Nanobody design against a Gallaecimonas DUF2383 domain protein

The target was a DUF2383 domain-containing protein from Gallaecimonas, possibly a single domain of the full protein, and the binder was a 126-residue nanobody.

Target sequence: MRFKTVRDLIDHLAEAHLALSKLYQRLANHIDAERTRMMLHYLVDHEKGLSGQYSDYLKAHHSALDAWFDKAQDSDFIKKLTYVDLPGGASQQDVLALALKLDNQLLEEIEALVPLCPGQESRQVLEGTLKLAREAQHQFVHQTMRMQDL

Starting design: QVQLVESGGGLVQAGDSLRLSCAASGRTSSIATTAWFRQAPGKEREFVAAIGEIGGPTYYADSVRGRFTISKDNAKNTVNLRMNSLKSEDTAIYYCAADRFYLILAPDDPELYSYWGQGTQVTVSS

Backbone model:
């Protein structure tokens, strides 16, 4: 996907997190261990909820979302998810490592666009988006680590 | 970004063994799949072997299965290819490739790999 506007980025994040939810469901369908499947089911719901938050954000803002980045950026994130898998014997730690690597790639996409914002209002929107994304990552890392302790 | 440097190539005789290394530097924690490809003169680049970082699954081309072994040394950030029972048809430039995604559903597709080394020559004489 090519990001020309702030709206393009937020729409991409909504689509990417929905794609992550579908990936985690696909993994859960063939994972052997029940505890690992439960962690994947948590991630399914977490990602679906986050996708909804980005979609709702698009409804709440009008003018700041139409700002153009100084340079367009491209992402193959959603396309490459179709090649991602884990073996049936994957552990809870394998799932957490995968989820964190994938989420960090989306954080890096947001971070790369911050210096390309054309003004203060669009920069504030991206900084808020990054804060939301970081808080969401902290939440799932904390929850999945707690699930490993059970 | 990630830089990959191959080493261990050389001239050997048929039946010999050789060990190639791919050293990664830069943002190496982002690597999720590493592979070896090779290209003989006048031929297309062909897949040799791949390894996934999570869980360590390995994949091999049919032409090298049972003779070559791919492995990861996490402490050194190197991926190694041990090549046993070498044949003249193994003569090629060997390239290390890596990507940030776990490409285990298509580990043999060179277009999916974002990072490439410059290659190391392996020559097997009879």
């Amino acid at each position: 996907m090519r990001f020309k506007t702030v709206r393009d980025l937020i729409d991409h994040l909504a689509e990417a997190h929905l794609a992550l939810s579908k990936l985690y469901q696909r993994l859960a369908n063939h994972i052997d261990a029940e505890r690992t499947r439960m962690m994947l089911h948590y991630l399914v719901d977490h990602e679906k909820g986050l996708s909804g938050q980005y979609s709702d954000y698009l409804k709440a803002h009008h003018s700041a979302l139409d700002a153009w980045f100084d340079k367009a950026q491209d992402s193959d994130f959603i396309k490459k998810l179709t090649y991602v898998d884990l073996p049936g014997g994957a552990s809870q730690q394998d799932v957490l490592a995968l989820a964190l690597k994938l989420d960090n790639q989306l954080l890096e996409e947001i971070e790369a666009l911050v210096p390309l914002c054309p003004g203060q209002e669009s920069r504030q929107v991206l900084e808020g988006t990054l804060k939301l994304a970081r808080e969401a990552q902290h939440q799932f890392v904390h929850q999945t680590m707690r699930m490993q302790d059970l | 970004q990630v830089q990959l440097v191959e080493s261990g190539g050389g001239l050997v005789q048929a039946g010999d063994s050789l060990r190639l290394s791919c050293a990664a530097s830069g943002r190496t924690s982002s690597i999720a799949t590493t592979a070896w490809f090779r290209q003989a003169p006048g031929k297309e680049r062909e897949f040799v072997a791949a390894i996934g970082e999570i869980g360590g699954p390995t994949y091999y081309a049919d032409s090298v299965r049972g003779r070559f072994t791919i492995s990861k040394d996490n402490a050194k950030n190197t991926v190694n290819l041990r090549m046993n029972s070498l044949k003249s048809e193994d003569t090629a430039i060997y390239y290390c490739a890596a990507d940030r995604f776990y490409l285990i559903l298509a580990p043999d597709d060179p277009e999916l790999y974002s990072y490439w080394g410059q290659g190391t020559q392996v020559t097997v004489s009879s």

Residues are numbered sequentially along each chain, not by an antibody scheme. All structures and outcomes here were computed, and none was measured.

The starting design sat across a patch of target helices and an adjoining loop, mostly through CDR3. Binder F101 lay against target F77, K80, L102 and Q105, while binder I104 and L105 made main-chain hydrogen bonds with target Y83. Binder D99, L112 and S114 converged on target K80, and binder R27 and R100 formed salt bridges with target E108. In CDR1, the backbone of S29 bonded to target K101, and in CDR2, I54 rested on target D94, A97 and L98. Each candidate was built from, and compared with, the best design so far, called the reference. All mutations were in the binder.

Candidate 1. I104L changed a CDR3 residue that lay against target D85 and L86 and shared a main-chain hydrogen bond with target Y83. The variant was predicted to perform better against the target than the starting design, and became the reference. Leucine kept the hydrogen bond and the D85 contact but lost L86, so added contact did not explain the gain. Moving the side-chain branch away from the backbone may have let the loop sit more comfortably.

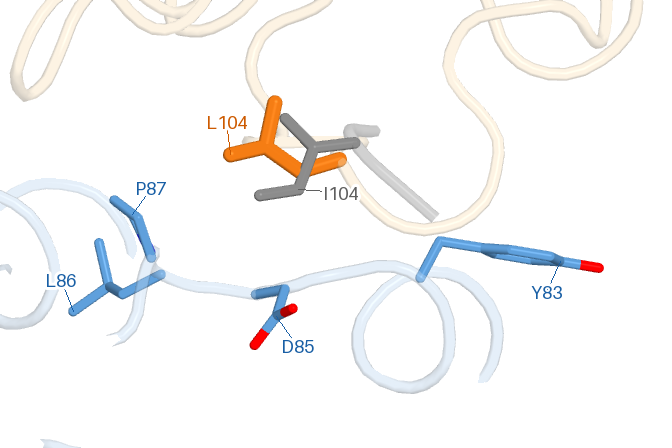
I104L beside target Y83, D85, L86 and P87, with the old side chain in gray, the new one in orange and target residues in blue. Only one of the repeated predictions is pictured each time, with dashes for its possible hydrogen bonds; the text counts only contacts that most of the models share.

Candidate 2. Y102F/L112F altered two CDR3 positions. Y102 lay against target D85 and L86, while L112 leaned on target Y83 and hydrogen-bonded through its backbone to target K80. The pair likely disfavored complex formation, and strongly. The model could not place this binder with confidence. One mutation removed a hydroxyl and the other introduced a bulky ring, but their effects could not be separated.

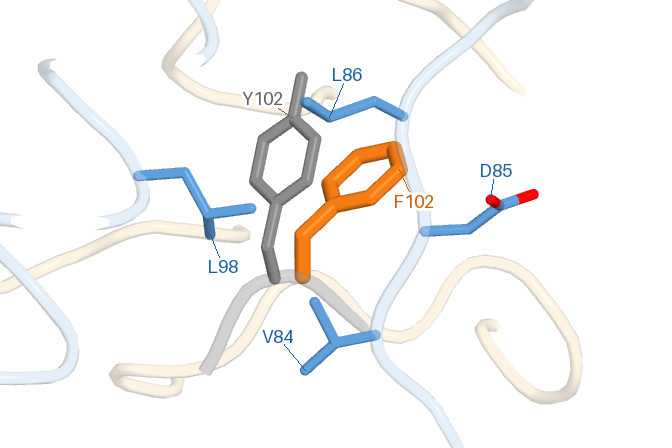
Y102F laid onto the reference pose, near target V84, D85, L86 and L98.

Candidate 3. Y102L replaced the aromatic ring beside target D85 and L86 with a smaller aliphatic group. The predicted outcome was a greatly destabilized complex, with no dependable pose. With the rest of the binder as it then stood, the tyrosine may have helped hold CDR3 against the target loop in a way that leucine could not.

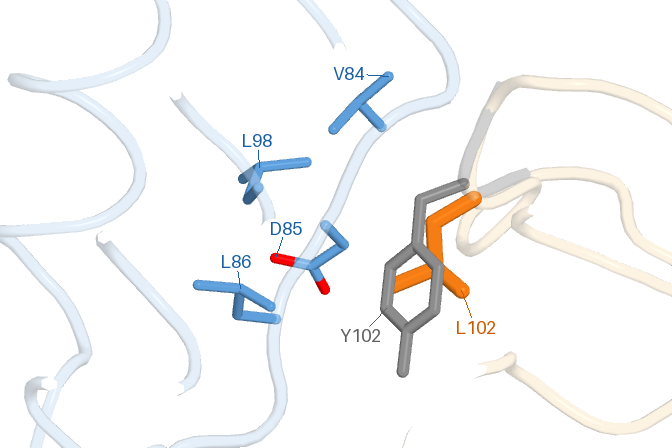
Y102L superimposed on the reference pose, with target V84, D85, L86 and L98.

Candidate 4. D99I put a hydrophobic side chain in place of the CDR3 aspartate that formed a salt bridge with target K80. Its affinity was estimated to be far lower than that of the reference, and its position on the target was uncertain. Isoleucine cannot pair with a lysine's charge, so loss of the salt bridge was the simplest explanation, although the aspartate may also have shaped the base of the loop.

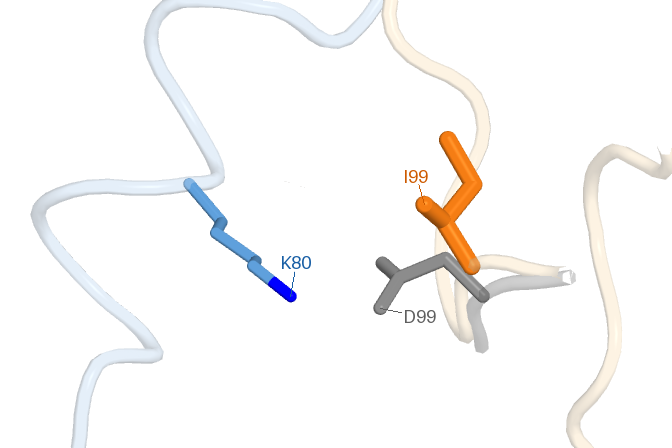
D99I laid onto the reference pose, next to target K80.

Candidate 5. G55N/L112G added a side chain to a CDR2 glycine that only grazed target D94, and removed the CDR3 side chain resting on target Y83. This variant was predicted to perform far worse than the reference. No reliable complex emerged. Exchanging glycine in either direction changes which backbone shapes a loop can adopt, so either mutation could have been responsible.

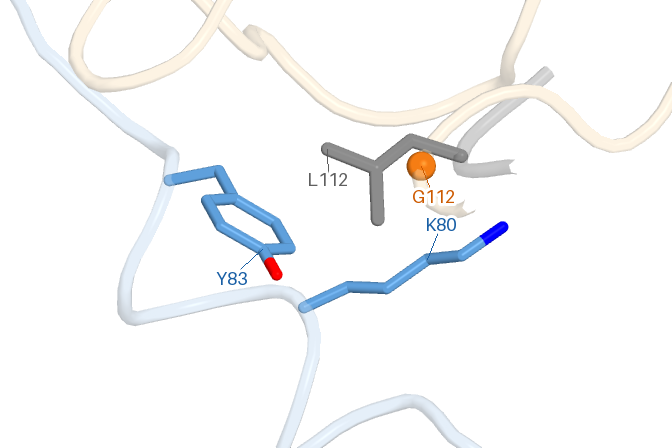
The L112G site with target K80 and Y83.

Candidate 6. Y102S swapped the ring lying against target D85 and L86 for a short polar side chain. It likely disfavored complex formation by a wide margin, and the binder found no settled placement. Serine retains a hydroxyl but has little of tyrosine's reach or surface, so a hydroxyl alone appeared insufficient.

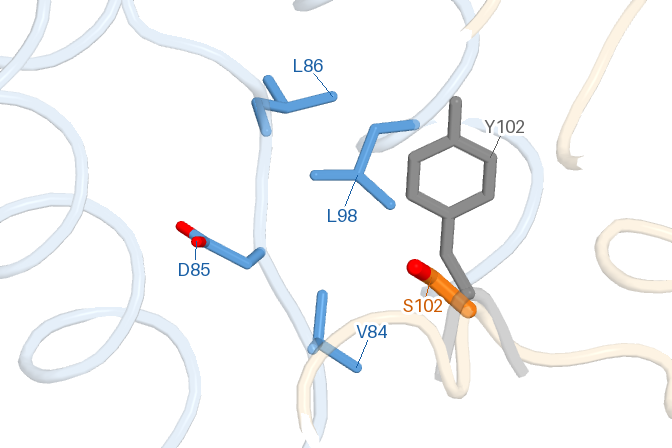
Y102S overlaid on the reference pose, among target V84, D85, L86 and L98.

Candidate 7. G55Y placed a large aromatic residue where CDR2 had made only glancing contact with target D94. The computed outcome was a much less stable complex. The tyrosine did reach target P87 and D94, but neighboring binder I54 lost its contact with target A97. The ring may have nudged CDR2 away from the helix, or the turn may have needed glycine's flexibility. The added contacts evidently did not cover that cost.

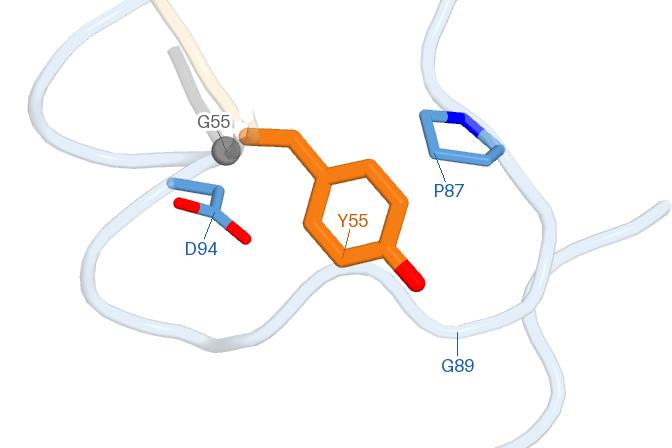
G55Y with target P87, G89 and D94.

Candidate 8. S29F/Y102R combined a CDR1 mutation, at a residue whose backbone bonded to target K101, with a positive charge in place of the ring beside target D85 and L86. Affinity was estimated to be far below that of the reference. The model gave no trustworthy arrangement of the two proteins, so there were no new contacts from which to apportion the loss.

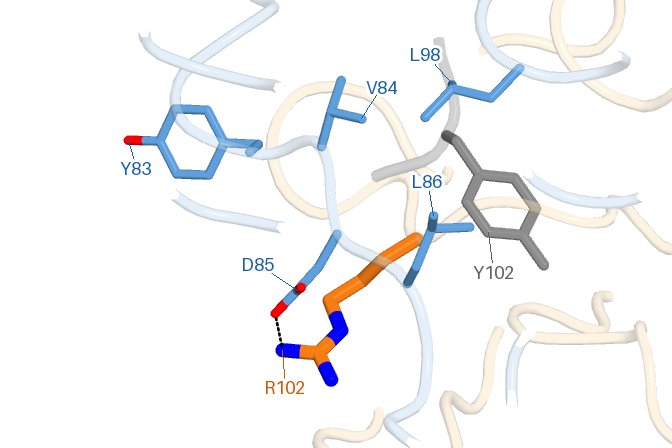
The Y102R site with target Y83, V84, D85, L86 and L98.

Candidate 9. Y102R was tested alone, again replacing the tyrosine that touched target D85 and L86. It was predicted to perform far worse than the reference, with the pose unresolved. This mutation was therefore enough to account for the previous result, leaving the effect of S29F unknown. Although target D85 offered a negative charge, the nearby V84, L86 and L98 probably made a poor environment for arginine.

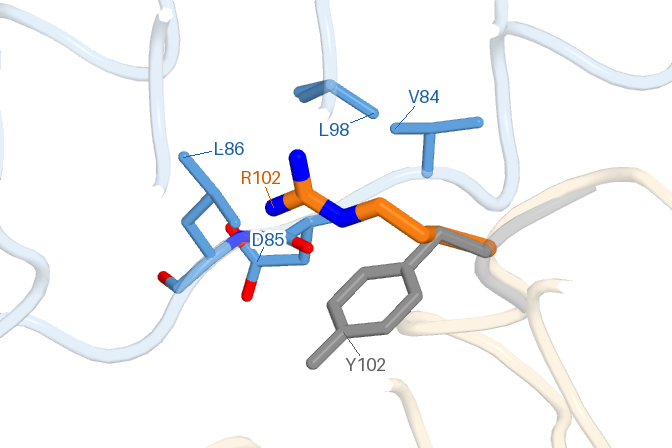
Y102R placed on the reference pose, beside target V84, D85, L86 and L98.

Candidate 10. L103A shortened a CDR3 residue that only brushed target Y83. It likely disfavored complex formation severely, and the binder could no longer be docked with confidence. So light a contact did not explain so large a loss. The leucine may have supported the fold of CDR3 from within, positioning the residues on either side.

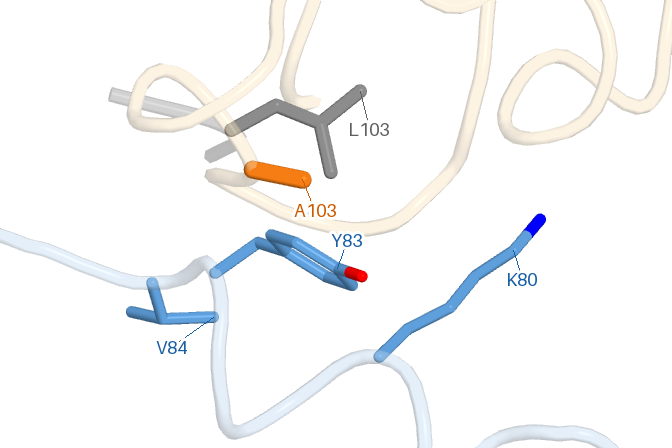
L103A with target K80, Y83 and V84.

Candidate 11. L112G, now by itself, removed the side chain that leaned on target Y83 at the position whose backbone bonded to target K80. The predicted outcome was a heavily destabilized complex with no well-defined pose. Glycine can still make a backbone hydrogen bond, so lost packing or a looser loop was the more probable cause. This mutation sufficed to explain candidate 5, which left G55N unjudged.

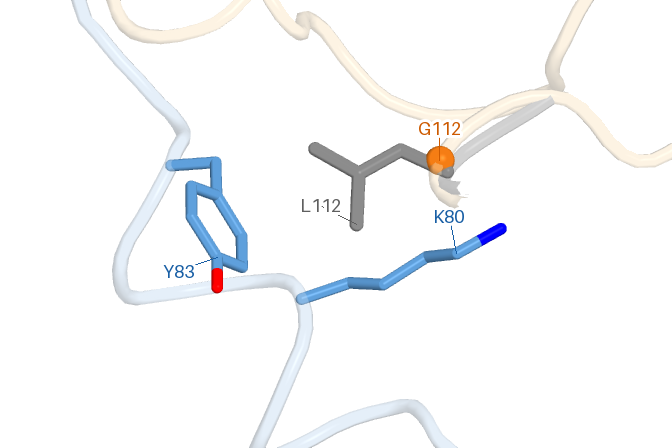
L112G laid onto the reference pose, near target K80 and Y83.

Candidate 12. G55I/Y102A put a branched side chain on the glycine near target D94 and cut the tyrosine beside target D85 and L86 back to a methyl group. Estimated affinity fell far below that of the reference, and no convincing pose was found. Other substitutions at each position had already fared badly alone, so both mutations were plausible contributors.

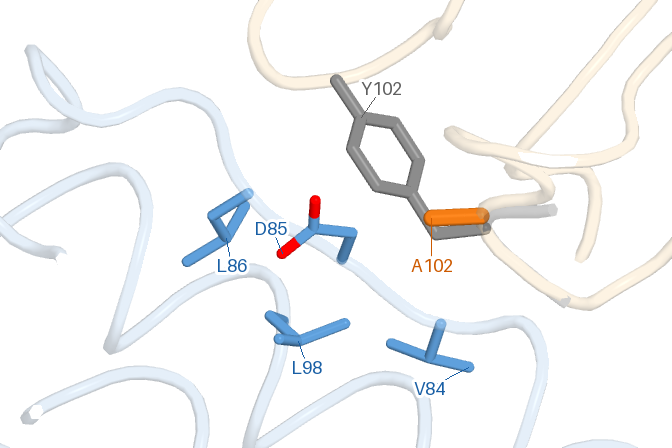
Y102A superimposed on the reference pose, with target V84, D85, L86 and L98.

Candidate 13. L112I exchanged the leucine at target Y83 and K80 for its isomer. The variant was predicted to perform far worse than the reference, and its placement was unreliable. Size and hydrophobicity were essentially unchanged, which pointed to shape as the requirement. The same two residues had been interchanged at binder position 104 with a predicted gain, also in leucine's favor.

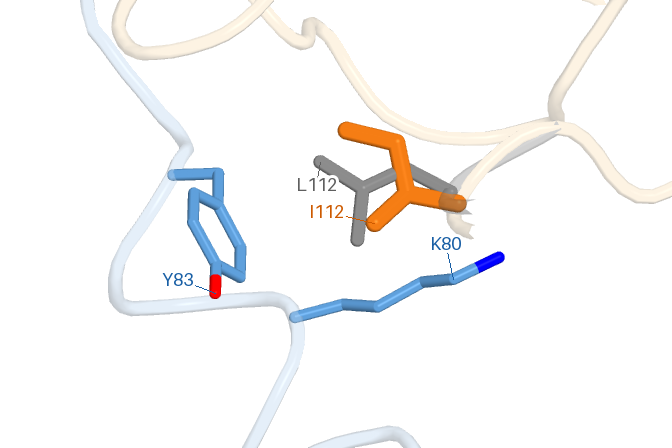
L112I overlaid on the reference pose, next to target K80 and Y83.

Candidate 14. L112T offered a smaller, partly polar side chain at the same contact with target Y83 and K80. It likely disfavored complex formation to a large degree, again without a credible pose. Threonine, like isoleucine, branches close to the backbone. Together with the glycine result, this suggested that leucine's branched tip was needed to meet Y83 or to brace the loop.

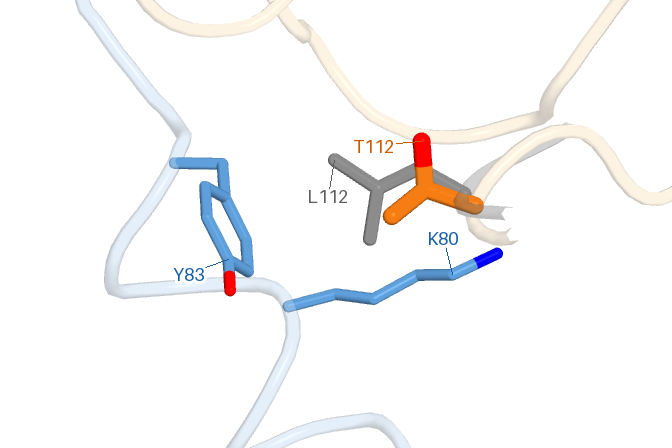
L112T placed on the reference pose, with target K80 and Y83.

Candidate 15. I31L/L105R changed a CDR1 residue whose backbone bonded to target K101, and a CDR3 residue that lay against target Y83 and D85 and shared a main-chain hydrogen bond with Y83. The predicted outcome was a more stable complex, and both mutations entered the reference. L31 kept the K101 bond. R105 kept the leucine's interactions, added contact with target R26 and V84, and hydrogen-bonded to the backbone of target T82. Binder Y102 also gained a main-chain hydrogen bond with target D85. Arginine's long stem and polar tip may have secured this stretch of the target despite the like charge of R26 nearby, but neither mutation was tested alone.

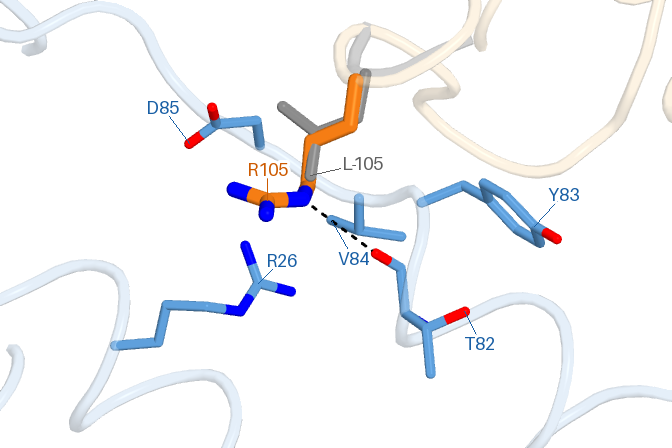
L105R with target R26, T82, Y83, V84 and D85.

Candidate 16. S114L replaced a CDR3 serine that hydrogen-bonded to target K80. Its affinity was estimated to be lower than that of the reference, so serine stayed. The leucine made no consistent contact with the target, and the main-chain bond between binder Y102 and target D85 disappeared too. Losing a polar partner for K80 may have shifted the loop enough to be felt at a distance.

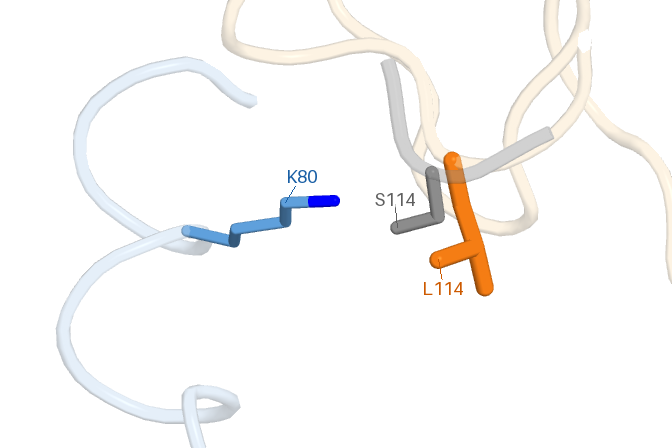
S114L near target K80.

Candidate 17. Y102P put proline in place of the tyrosine that touched target D85 and L86 and now shared a main-chain hydrogen bond with D85. The variant was predicted to perform better than the reference and replaced it. Proline gave up those interactions and settled against target V84 and L98, while binder I54 gained contact with target K101. Nonpolar packing or a stiffer loop may have outweighed the lost bond. Earlier substitutions here had been made without I31L/L105R, which may have reduced the dependence on tyrosine.

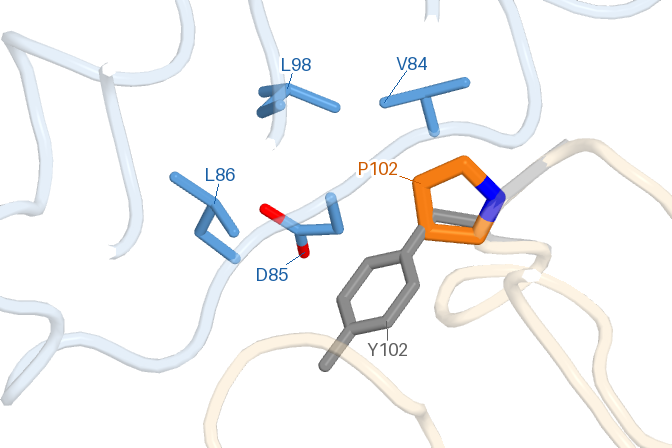
Y102P with target V84, D85, L86 and L98.

Candidate 18. P102L replaced the proline resting on target V84 and L98. It likely favored complex formation and was carried forward. Leucine lost the V84 contact but kept L98 and restored the main-chain hydrogen bond with target D85, plausibly because it has the backbone NH that proline lacks. Leucine at this position had fared very badly in candidate 3, and the two candidates differed only by I31L/L105R. Its predicted value thus depended on one or both of those mutations, perhaps because they held the loop in place.

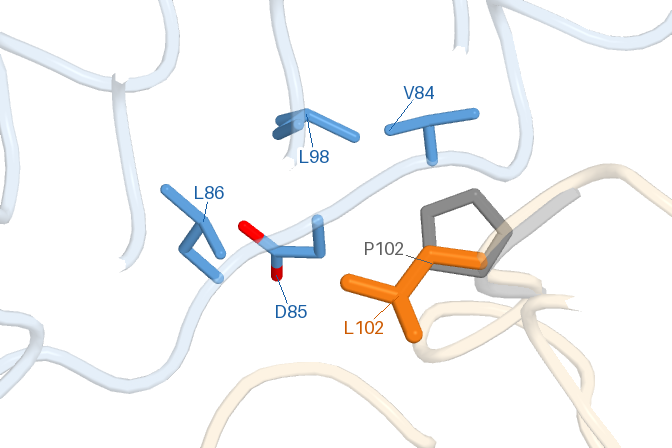
P102L with target V84, D85, L86 and L98.

Candidate 18 was the best design overall, carrying I31L/Y102L/I104L/L105R relative to the start. It was predicted to be far better than the starting design, with a confidently modelled interface.

Final design: QVQLVESGGGLVQAGDSLRLSCAASGRTSSLATTAWFRQAPGKEREFVAAIGEIGGPTYYADSVRGRFTISKDNAKNTVNLRMNSLKSEDTAIYYCAADRFLLLRAPDDPELYSYWGQGTQVTVSS

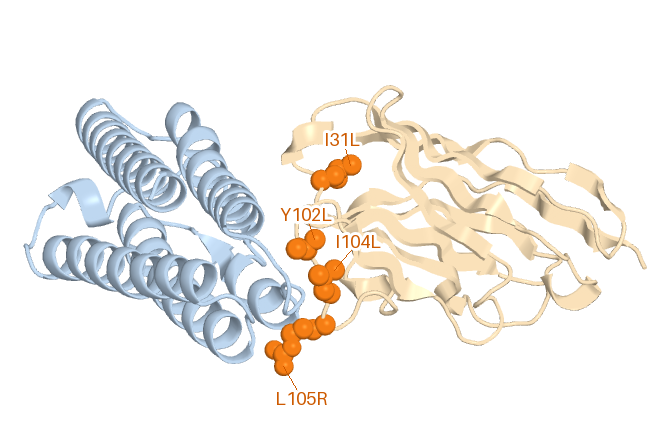
The whole final complex, with the target in pale blue, the binder in pale orange and the side chains that differ from the start as orange spheres.

The predictions favored a binder whose CDR3 ran along target T82 to D85, with main-chain hydrogen bonds from binder positions 104 and 105 to Y83 and from 102 to D85. They favored leucine at 104, arginine at 105 together with leucine at 31, and, in that setting only, leucine at 102 against target L98. Around target K80 and Y83, they favored an acidic residue at binder 99 and leucine at 103 and 112. Serine was preferred to leucine at 114, although its bond to K80 was not evident in the final model. Binder F101 in the largely hydrophobic patch around target F77, L81, V84 and L102, binder I54 on the helix carrying target L98, and binder R27 and R100 at target E108 also carried the interface, but were never varied.

The predictions argued against a hydrophobic replacement for binder D99, a bulky ring at 55, trimming L103, and glycine or side chains branched near the backbone at 112. They also argued against replacing Y102 before I31L/L105R was in place, so a substitution rejected in one setting could merit another look once its surroundings had changed.